The binder covers an exposed strand of a Roadblock/LAMTOR2 domain-containing protein from Methanoregulaceae, together with the loops at either end of that strand and one face of the target's first helix. Acidic side chains lie along and just beyond the strand, while the helix presents lysines and a phenylalanine. The binder, a 94-residue miniprotein, meets this surface mainly through its second strand and first helix.

Target sequence: MLKNELKRLFSLEGVKMVLVIDPEGRVHDEMGASNIEGEQLAAVVSFVMAESRAMATRLGQEQISMVFVEFRELALVSVPLQEAYFLVVITHAGANIGQISYELKKYQDISSGYT

Starting binder sequence: MEEVPVFVKDIDDEEAYEEVRREYRRLVREIAREYGVDYYLQIARDPGGQMVARVYVDASDDELEELRRALERAFRRAIRRVLRRRRDDDDDDD

Co-folded model of the target and the binder:
Amino acid sequence: MLKNELKRLFSLEGVKMVLVIDPEGRVHDEMGASNIEGEQLAAVVSFVMAESRAMATRLGQEQISMVFVEFRELALVSVPLQEAYFLVVITHAGANIGQISYELKKYQDISSGYT
Amino acid sequence: MEEVPVFVKDIDDEEAYEEVRREYRRLVREIAREYGVDYYLQIARDPGGQMVARVYVDASDDELEELRRALERAFRRAIRRVLRRRRDDDDDDD
């Protein structure tokens, strides 16, 4: 079940929210402590992922592997999943991004289309 | 995390479905903040097309029953509010 995988990600040091975003840019799964508005973020991340895919095409790449955005106090890491879903993790800026991105890539084969 | 009961509602209209989904997600975040708990929320259609909301919360046994009732009331409230708004909009079209 996807819940247990997201719980493992949420347990990583510095992680504040984990989202699975569907192909229409809507939140499918959300795990968090209550202070980030995931739904509005989902639409923006979907746009960023689409534009990053376009960039990949112009560089001759088949697909993007990851998008990483760092802000003053937060960071966002997003990876594509199967069936055009996205897995997004939001962290504080000091988090171990290498660890987080390694863990995120383990889940890229997760199917989220059934429930 | 402990599972709160799965909530199910047959909502045919896709716009109504989206409004309920958005409103319930907002209410769950507010309830989780009020109780100071972590939460997991999945909202999807089942194979029969019904809205299914699966909620888990990281709460003590003492708080869990109160949270279950609050989350259930929030689900019904979200549905009622959306249906009321849509009924009012339909009346205004006349």
């Amino acid at each position: 079940m996807l819940k247990n995988e997201l719980k493992r990600l949420f347990s990583l040091e510095g992680v504040k929210m984990v989202l699975v975003i569907d192909p229409e840019g809507r939140v499918h799964d959300e795990m968090g402590a209550s202070n980030i508005e995931g739904e509005q973020l989902a639409a923006v991340v979907s746009f960023v992922m689409a534009e990053s895919r376009a960039m990949a095409t112009r560089l001759g790449q088949e697909q993007i592997s990851m998008v990483f955005v760092e802000f003053r106090e937060l960071a966002l890491v997003s990876v594509p999943l199967q069936e055009a879903y996205f897995l997004v993790v939001i962290t504080h800026a000091g988090a171990n991004i290498g660890q987080i991105s390694y863990e995120l890539k383990k889940y890229q084969d997760i199917s989220s289309g059934y429930t | 995390m402990e599972e709160v009961p799965v909530f199910v509602k047959d909502i045919d209209d896709e716009e109504a479905y989206e409004e309920v989904r958005r409103e319930y997600r907002r209410l769950v975040r507010e309830i989780a903040r009020e109780y100071g708990v972590d939460y997991y929320l999945q909202i999807a259609r089942d194979p029969g097309g019904q809205m299914v909301a699966r909620v888990y919360v990281d709460a003590s046994d003492d708080e869990l029953e109160e949270l279950r009732r609050a989350l259930e009331r929030a689900f019904r409230r979200a549905i009622r509010r959306v249906l009321r708004r849509r009924r009012d909009d339909d009346d205004d079209d006349d």

All structures here are computer predictions, and each outcome is calculated from the modelled interface rather than measured.

## Candidate 1: E14D/A32P

In the binder's first helix, Glu14 forms a salt bridge with target Arg26, and Ala32 grazes target Ser34. The pair of swaps is predicted to be harmful and is dropped. Neither new residue keeps a steady contact. Aspartate may be too short to reach Arg26, and proline may disturb the helix.

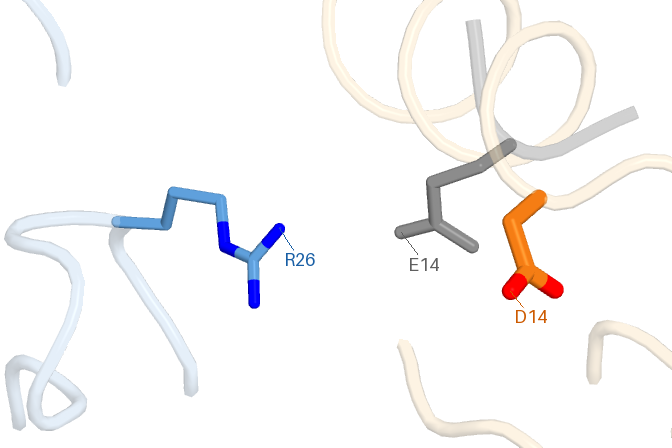
E14D beside target Arg26, with the old side chain in gray, the new one in orange and the target in blue. Each close-up shows one of several predicted models, with close polar atoms joined by dashes; only those that persist from model to model count as bonds in the text.

## Candidate 2: E18Y/L41K

Binder Glu18 bridges to target Arg26 but also sits near the like-charged target Glu39. Leu41, on the binder's second strand, pairs its backbone with target Glu30. This candidate is expected to be a much weaker binder and is set aside. The model cannot place it reliably, so no contacts are available to explain the loss.

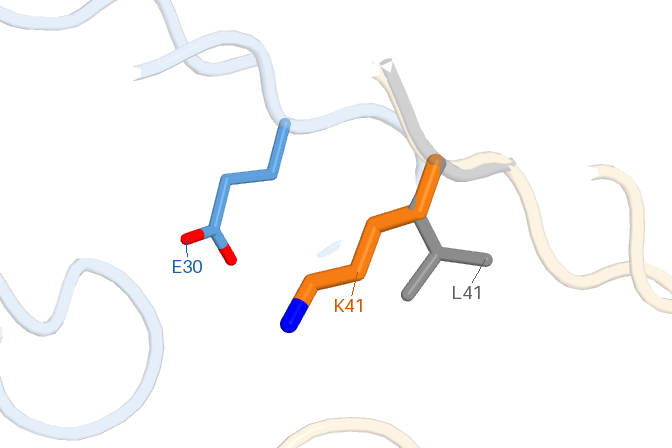
L41K and target Glu30.

## Candidate 3: M1W

The binder's terminal Met1 rests against target Met31. Tryptophan here is predicted to be harmless but no help, so methionine stays. The larger ring reaches target Lys7 and Phe10 as well as Met31. Extra contact from a presumably mobile chain end may be worth little.

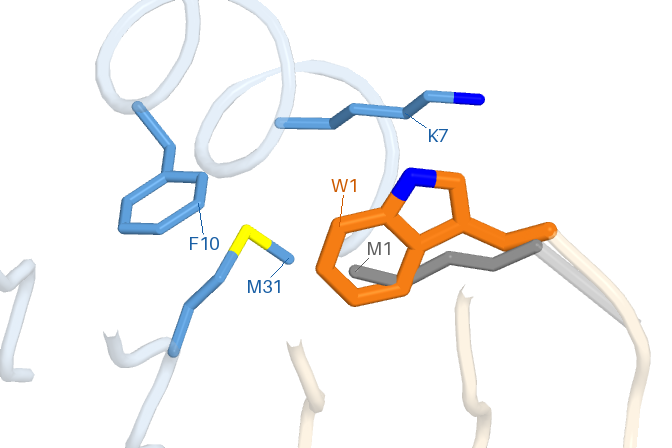
M1W among target Lys7, Phe10 and Met31.

## Candidate 4: A32Q/Y39H/Y56E

Binder Tyr39 hydrogen-bonds to target Glu30 and pairs its backbone with target Gly32. Binder Ala32 brushes target Ser34, and Tyr56, on the binder's third strand, leans on target Lys3. Together the swaps are predicted to be very harmful, and none is kept. No dependable binding arrangement emerges. Losing the well-connected Tyr39 is a plausible cause, though it is not tested alone.

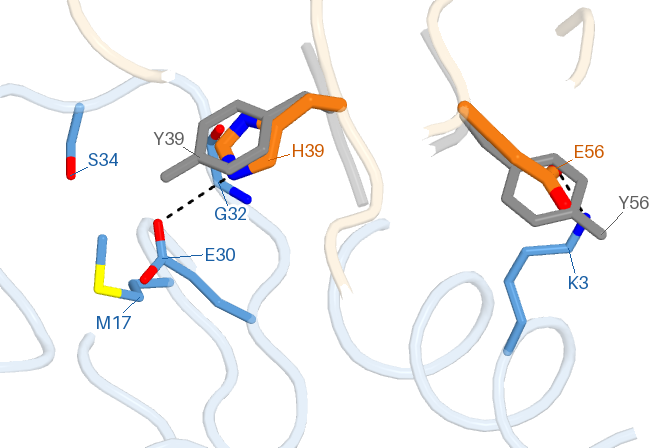
Y39H and Y56E with target Lys3, Glu30 and Gly32.

## Candidate 5: E18D/A44I

Binder Glu18 lies between target Arg26 and Glu39, and binder Ala44 touches target His28. Predicted binding is essentially unchanged, and the starting sequence remains the working design. Asp18 keeps the Arg26 salt bridge and no longer crowds Glu39, but gives up its packing against Arg26. Ile44 still touches His28, and binder Arg33 gains a hydrogen bond to target Asn35. Small gains and losses may cancel.

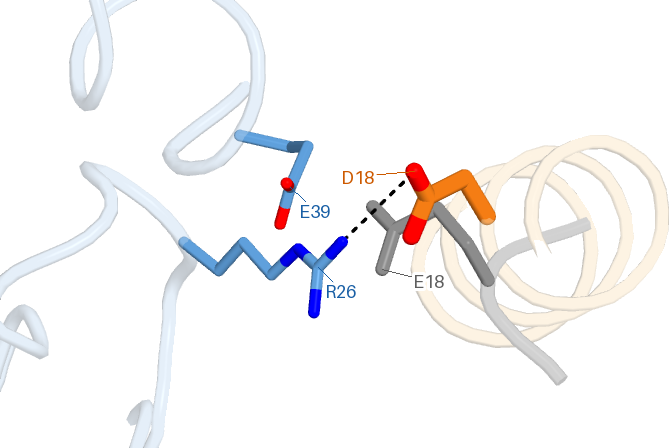
E18D with target Arg26 and Glu39.

## Candidate 6: E18D/L41N

Binder Glu18, the partner of target Arg26, is shortened again, now alongside a swap at Leu41, whose backbone bonds to target Glu30. The combination is predicted to be helpful and becomes the working design. Both the salt bridge and the backbone bond survive, while binder Arg25 loses its bridge to Glu30 and settles against target Glu39. A neutral polar residue may suit this acidic neighbourhood better than leucine, although L41N is not tested alone.

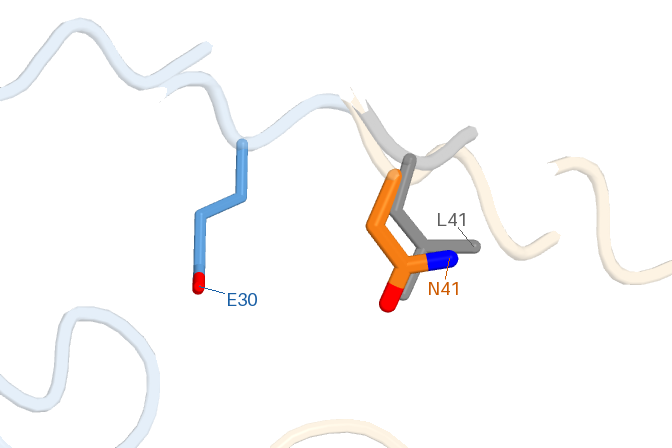
L41N opposite target Glu30.

## Candidate 7: R21M/R33S/N41D

Binder Arg21 lies against target Arg26, bonds to the backbone of target Val27 and bridges to target Glu39. Binder Arg33 bonds to target Asn35, and binder Asn41 pairs with target Glu30. A far weaker binder is expected, and the swaps are discarded. The modelled placement is uncertain, but removing positive charges while adding a negative one probably suits this acidic patch poorly.

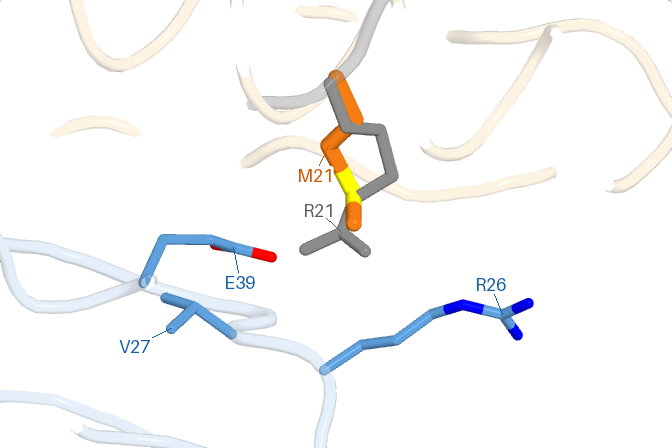
R21M laid onto the earlier design's pose, with target Arg26, Val27 and Glu39.

## Candidate 8: D38V

Asp38, in the loop before the binder's second strand, sits against target Phe10. This swap is predicted to be helpful and joins the working design. Val38 touches the same ring, and a nonpolar side chain likely suits it better than a carboxylate that must shed water. The gain comes even though binder Met1 leaves target Met31 and binder Arg29 loses its bridge to target Glu37.

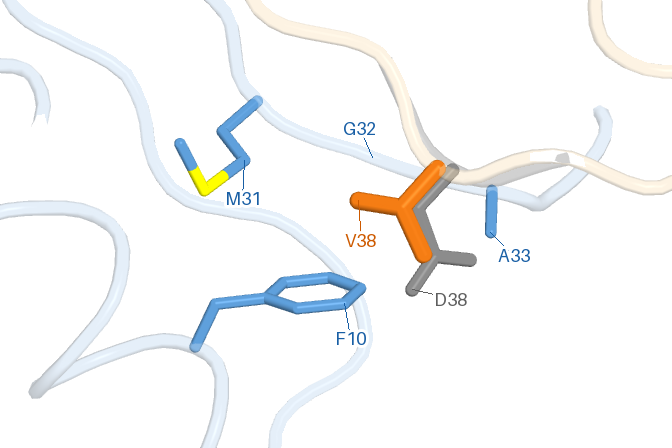
D38V near target Phe10, Met31, Gly32 and Ala33.

## Candidate 9: Q42R/D46G

Binder Gln42 lies across target His28 and Asp29, hydrogen-bonding to the latter, while binder Asp46 only skims target Thr115. The result is expected to be a weaker binder and is not kept. Arg42 gains a salt bridge to Asp29 and a bond to the backbone of target Gly113. However, binder Tyr17 leaves target Arg26, and binder Arg21 loses its bond to target Val27, suggesting that the binder's helix sits less well.

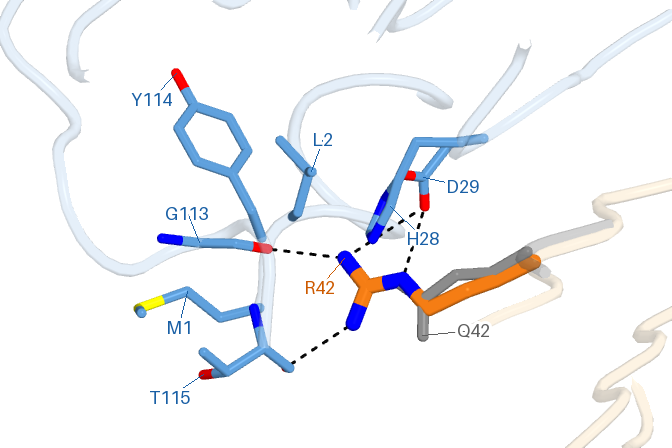
Q42R with target His28, Asp29 and Gly113.

## Candidate 10: R25W/Y39N/Y40M

Binder Arg25 bonds to the backbone of target Val27 and His28 and bridges to target Glu39. Binder Tyr39 holds target Glu30 and Gly32, and binder Tyr40 bonds to target Asp29 amid target Lys3, Leu6 and Met31. Replacing all three is predicted to be severely harmful, so the working design stands. No trustworthy complex results, probably because so many central interactions are disturbed at once.

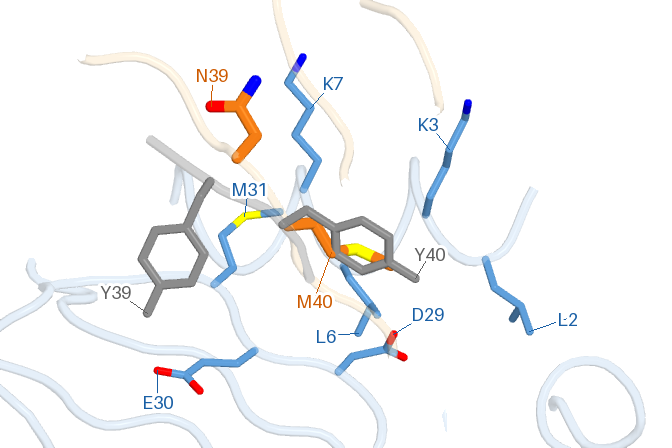
Y40M and Y39N with target Lys3, Leu6, Asp29, Glu30 and Met31.

## Candidate 11: R29L/R33N/Y56M

Binder Arg29 bridges to target Glu30 and lies along target Glu37. Binder Arg33 bonds to target Asn35, and binder Tyr56 touches target Lys3. This candidate is expected to bind much more weakly and is dropped. Asn33 and Met56 keep their predecessors' partners, while Leu29 touches Asn35 and Glu37 but cannot form a salt bridge. The lost positive charge may matter, though mixed gains and losses elsewhere leave the size of the drop unexplained.

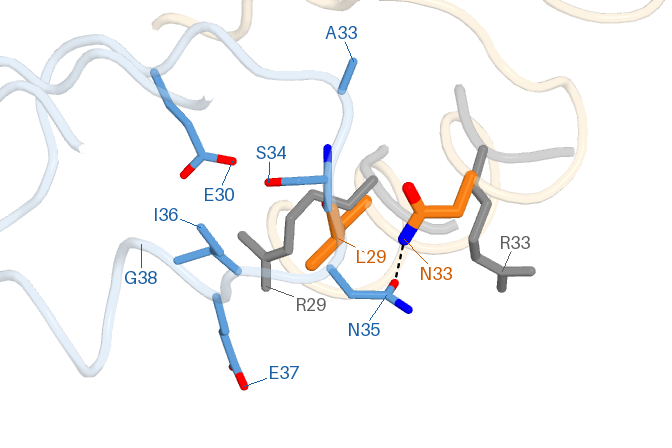
R29L and R33N with target Glu30, Asn35 and Glu37.

## Candidate 12: R25K

Binder Arg25 bonds to the backbone of target Val27 and His28 and pairs with target Glu39. Lysine is predicted to be harmful here and is not adopted. It holds only Val27, and the backbone bond between binder Ile43 and His28 also disappears. Charge alone seems insufficient, perhaps because a lone amine cannot reproduce arginine's spread of hydrogen bonds.

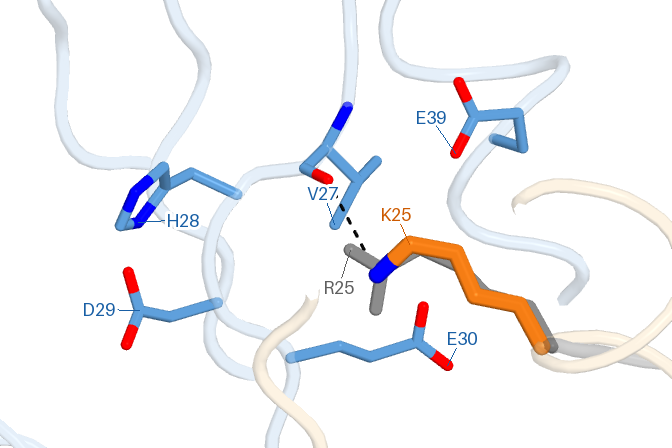
R25K with target Val27, His28 and Glu39.

## Candidate 13: R29A/N41R/Q42I

Binder Arg29 and Asn41 both engage target Glu30, by salt bridge and backbone bond respectively, and binder Gln42 bonds to target Asp29. The set is predicted to be strongly harmful and is left behind. The binder's position becomes uncertain. Alanine and isoleucine cannot supply the polar side-chain bonds to these acids, which may contribute.

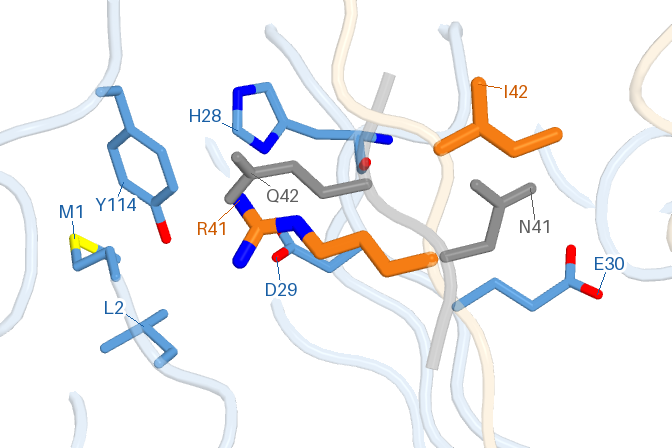
Q42I and N41R laid onto the earlier design's pose, with target His28, Asp29 and Glu30.

## Candidate 14: R29Y/R33S/Q42E

Binder Arg29, Arg33 and Gln42 make polar contacts with target Glu30, Asn35 and Asp29, in that order. Much weaker binding is expected, and the working design is unchanged. The prediction settles on no reliable complex. A glutamate facing Asp29, combined with the loss of both arginines, would plausibly repel this surface.

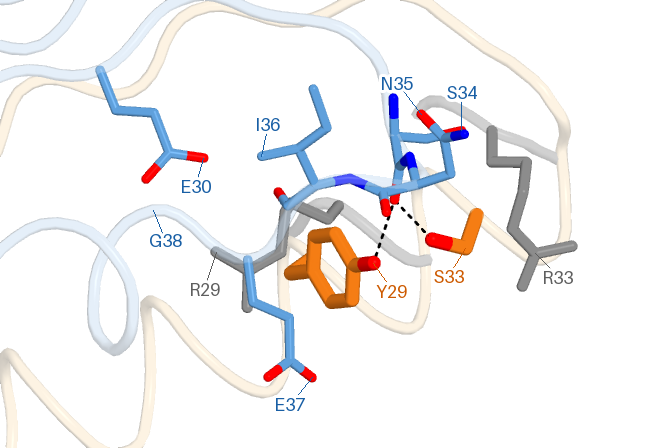
R29Y and R33S with target Glu30, Ser34, Asn35 and Glu37.

## Candidate 15: N41L/I43T

Binder Asn41 and Ile43 pair their backbones with target Glu30 and His28. Restoring leucine and adding threonine is predicted to be very harmful, so neither is retained. Both backbone bonds persist, and binder Arg25 and Arg29 even gain salt bridges. Binder Tyr17 and Arg21 lose contacts with target Arg26 and Val27, but these shifts do not clearly explain so large a fall.

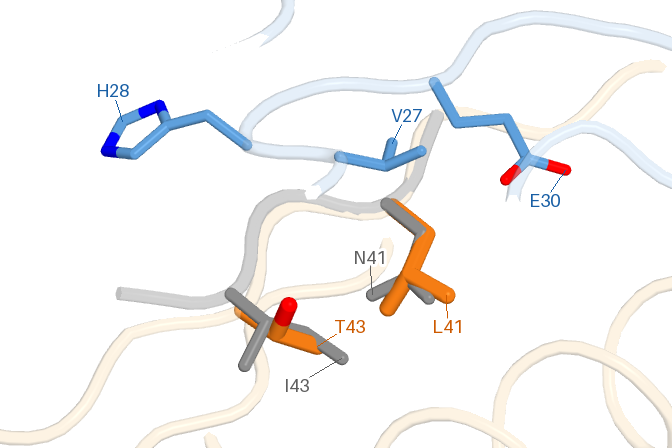
N41L and I43T along target Val27, His28 and Glu30.

## Candidate 16: I43T

Binder Ile43, the backbone partner of target His28, now changes alone. The candidate is expected to be a far weaker binder, and isoleucine stays. Thr43 loses the backbone bond and hardly reaches His28, while binder Ala44 and Tyr17 also lose their target contacts. Isoleucine's nonpolar bulk may help seat the binder's strand and helix. This swap could account for much of the previous candidate's loss, even though the backbone bond survives there.

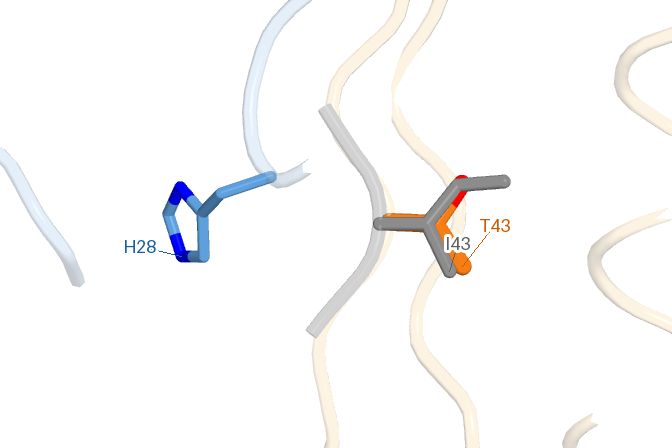
I43T next to target His28.

## Candidate 17: Y40W/Y56I

Binder Tyr40 bonds to target Asp29 and nestles among target Lys3, Leu6 and Met31, and binder Tyr56 also touches Lys3. These swaps are predicted to be harmful and are set aside. Trp40 keeps the hydrogen bond but loses Leu6, and Ile56 still meets Lys3. A poorer fit at either position is possible, as the contacts change little.

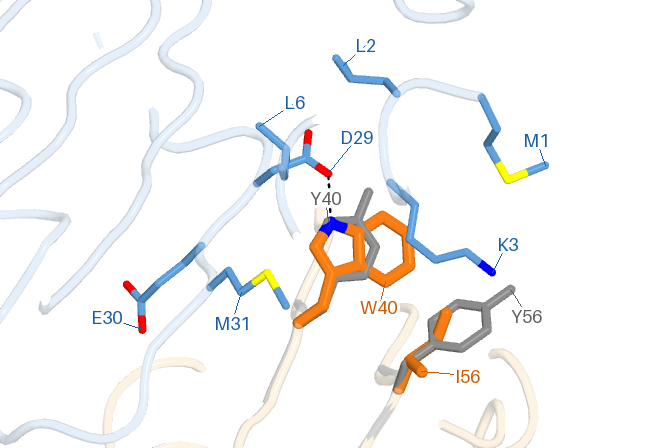
Y40W and Y56I with target Lys3, Leu6, Asp29 and Met31.

## Candidate 18: P5G/R25A/Y56E

Pro5, in the binder's first strand, has no steady target contact. Binder Arg25 engages target Val27, His28 and Glu39, and binder Tyr56 rests on target Lys3. A stronger binder is expected, and all three swaps enter the working design.

Glu56 forms salt bridges with target Lys3 and Lys7, and binder Met1 and Val38 gain contact with target Met31. Ala25 gives up the arginine's bonds and only grazes Glu39. Charge pairing with the lysines is an appealing explanation, but no swap is isolated, and Y56E also appears in the much poorer Candidate 4. Arg25 is dispensable in this setting, so the trouble with lysine may have been a poorly satisfied charge.

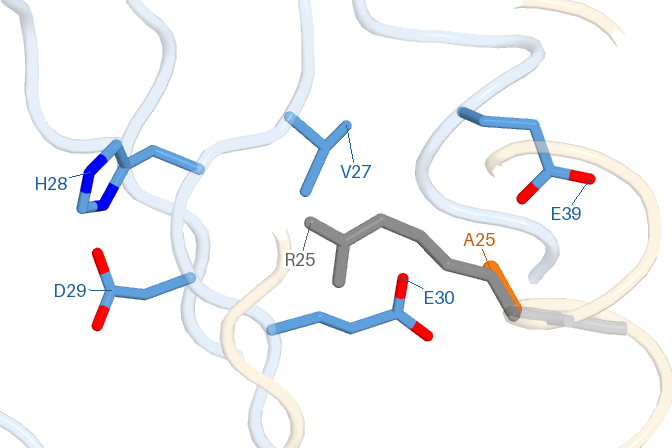
R25A with target Val27, His28, Glu30 and Glu39.

## Candidate 19: Y40F/D58E

Binder Tyr40 lies against target Lys3 and Asp29 and hydrogen-bonds to the latter, while Asp58, in a binder loop, has no lasting target contact. The pair is predicted to be harmful and is not carried forward. Phe40 keeps the packing without the hydrogen bond, Glu58 still has no steady partner, and binder Val38 leaves target Met31. The missing hydroxyl is the likelier cause.

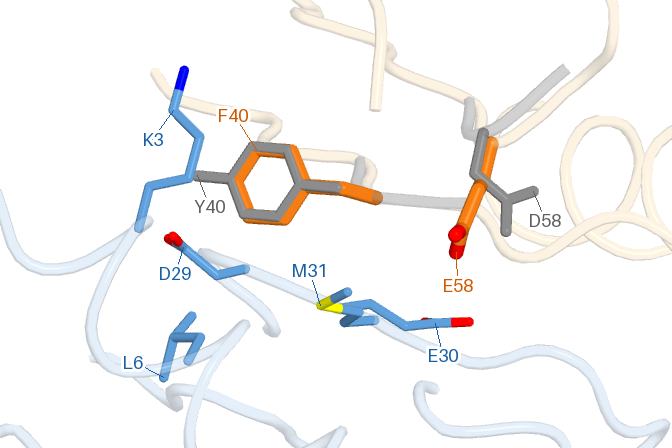
Y40F and D58E with target Lys3, Asp29 and Met31.

## The final design and what the predictions favor

The best design is Candidate 18, which carries P5G/E18D/R25A/D38V/L41N/Y56E. It is expected to be a much stronger binder than the start, and its interface is modelled with confidence.

Final binder sequence: MEEVGVFVKDIDDEEAYDEVRREYARLVREIAREYGVVYYNQIARDPGGQMVARVEVDASDDELEELRRALERAFRRAIRRVLRRRRDDDDDDD

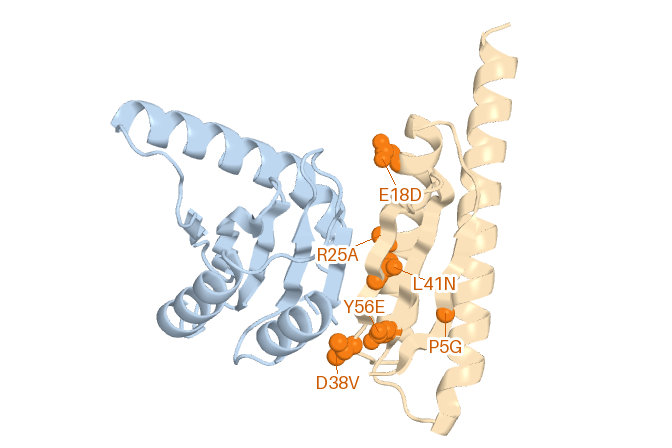
The whole final complex, with the target in pale blue, the binder in pale orange and side chains that differ from the start as orange spheres.

The predictions favor a binder whose strand, from Tyr39 to Ala44, pairs with the target backbone at His28, Glu30 and Gly32. Side chains matter even where the contact runs through the backbone. Binder position 43 clearly prefers isoleucine to threonine, and neutral asparagine appears to suit position 41. Binder Tyr39, Tyr40 and Gln42 supply hydrogen bonds to target Asp29 and Glu30, though the evidence for each comes from combined swaps.

Around that strand, the favored side chains match the local surface. Binder position 38 does better with nonpolar valine against target Phe10. Acids at binder positions 14 and 18 face target Arg26, and another at position 56 faces target Lys3 and Lys7. Binder Arg29 answers target Glu30 and Glu39, while binder Arg21 lies against target Arg26.

The predictions argue against stripping several arginines from the binder's helix together, or removing the hydrogen-bond donor at position 40. Every candidate with a charge at binder position 41 or 42 also fares worse, although always in the company of other swaps. Added contacts alone are a poor guide, since a larger terminal residue brings no predicted gain and new salt bridges can accompany weaker predicted binding.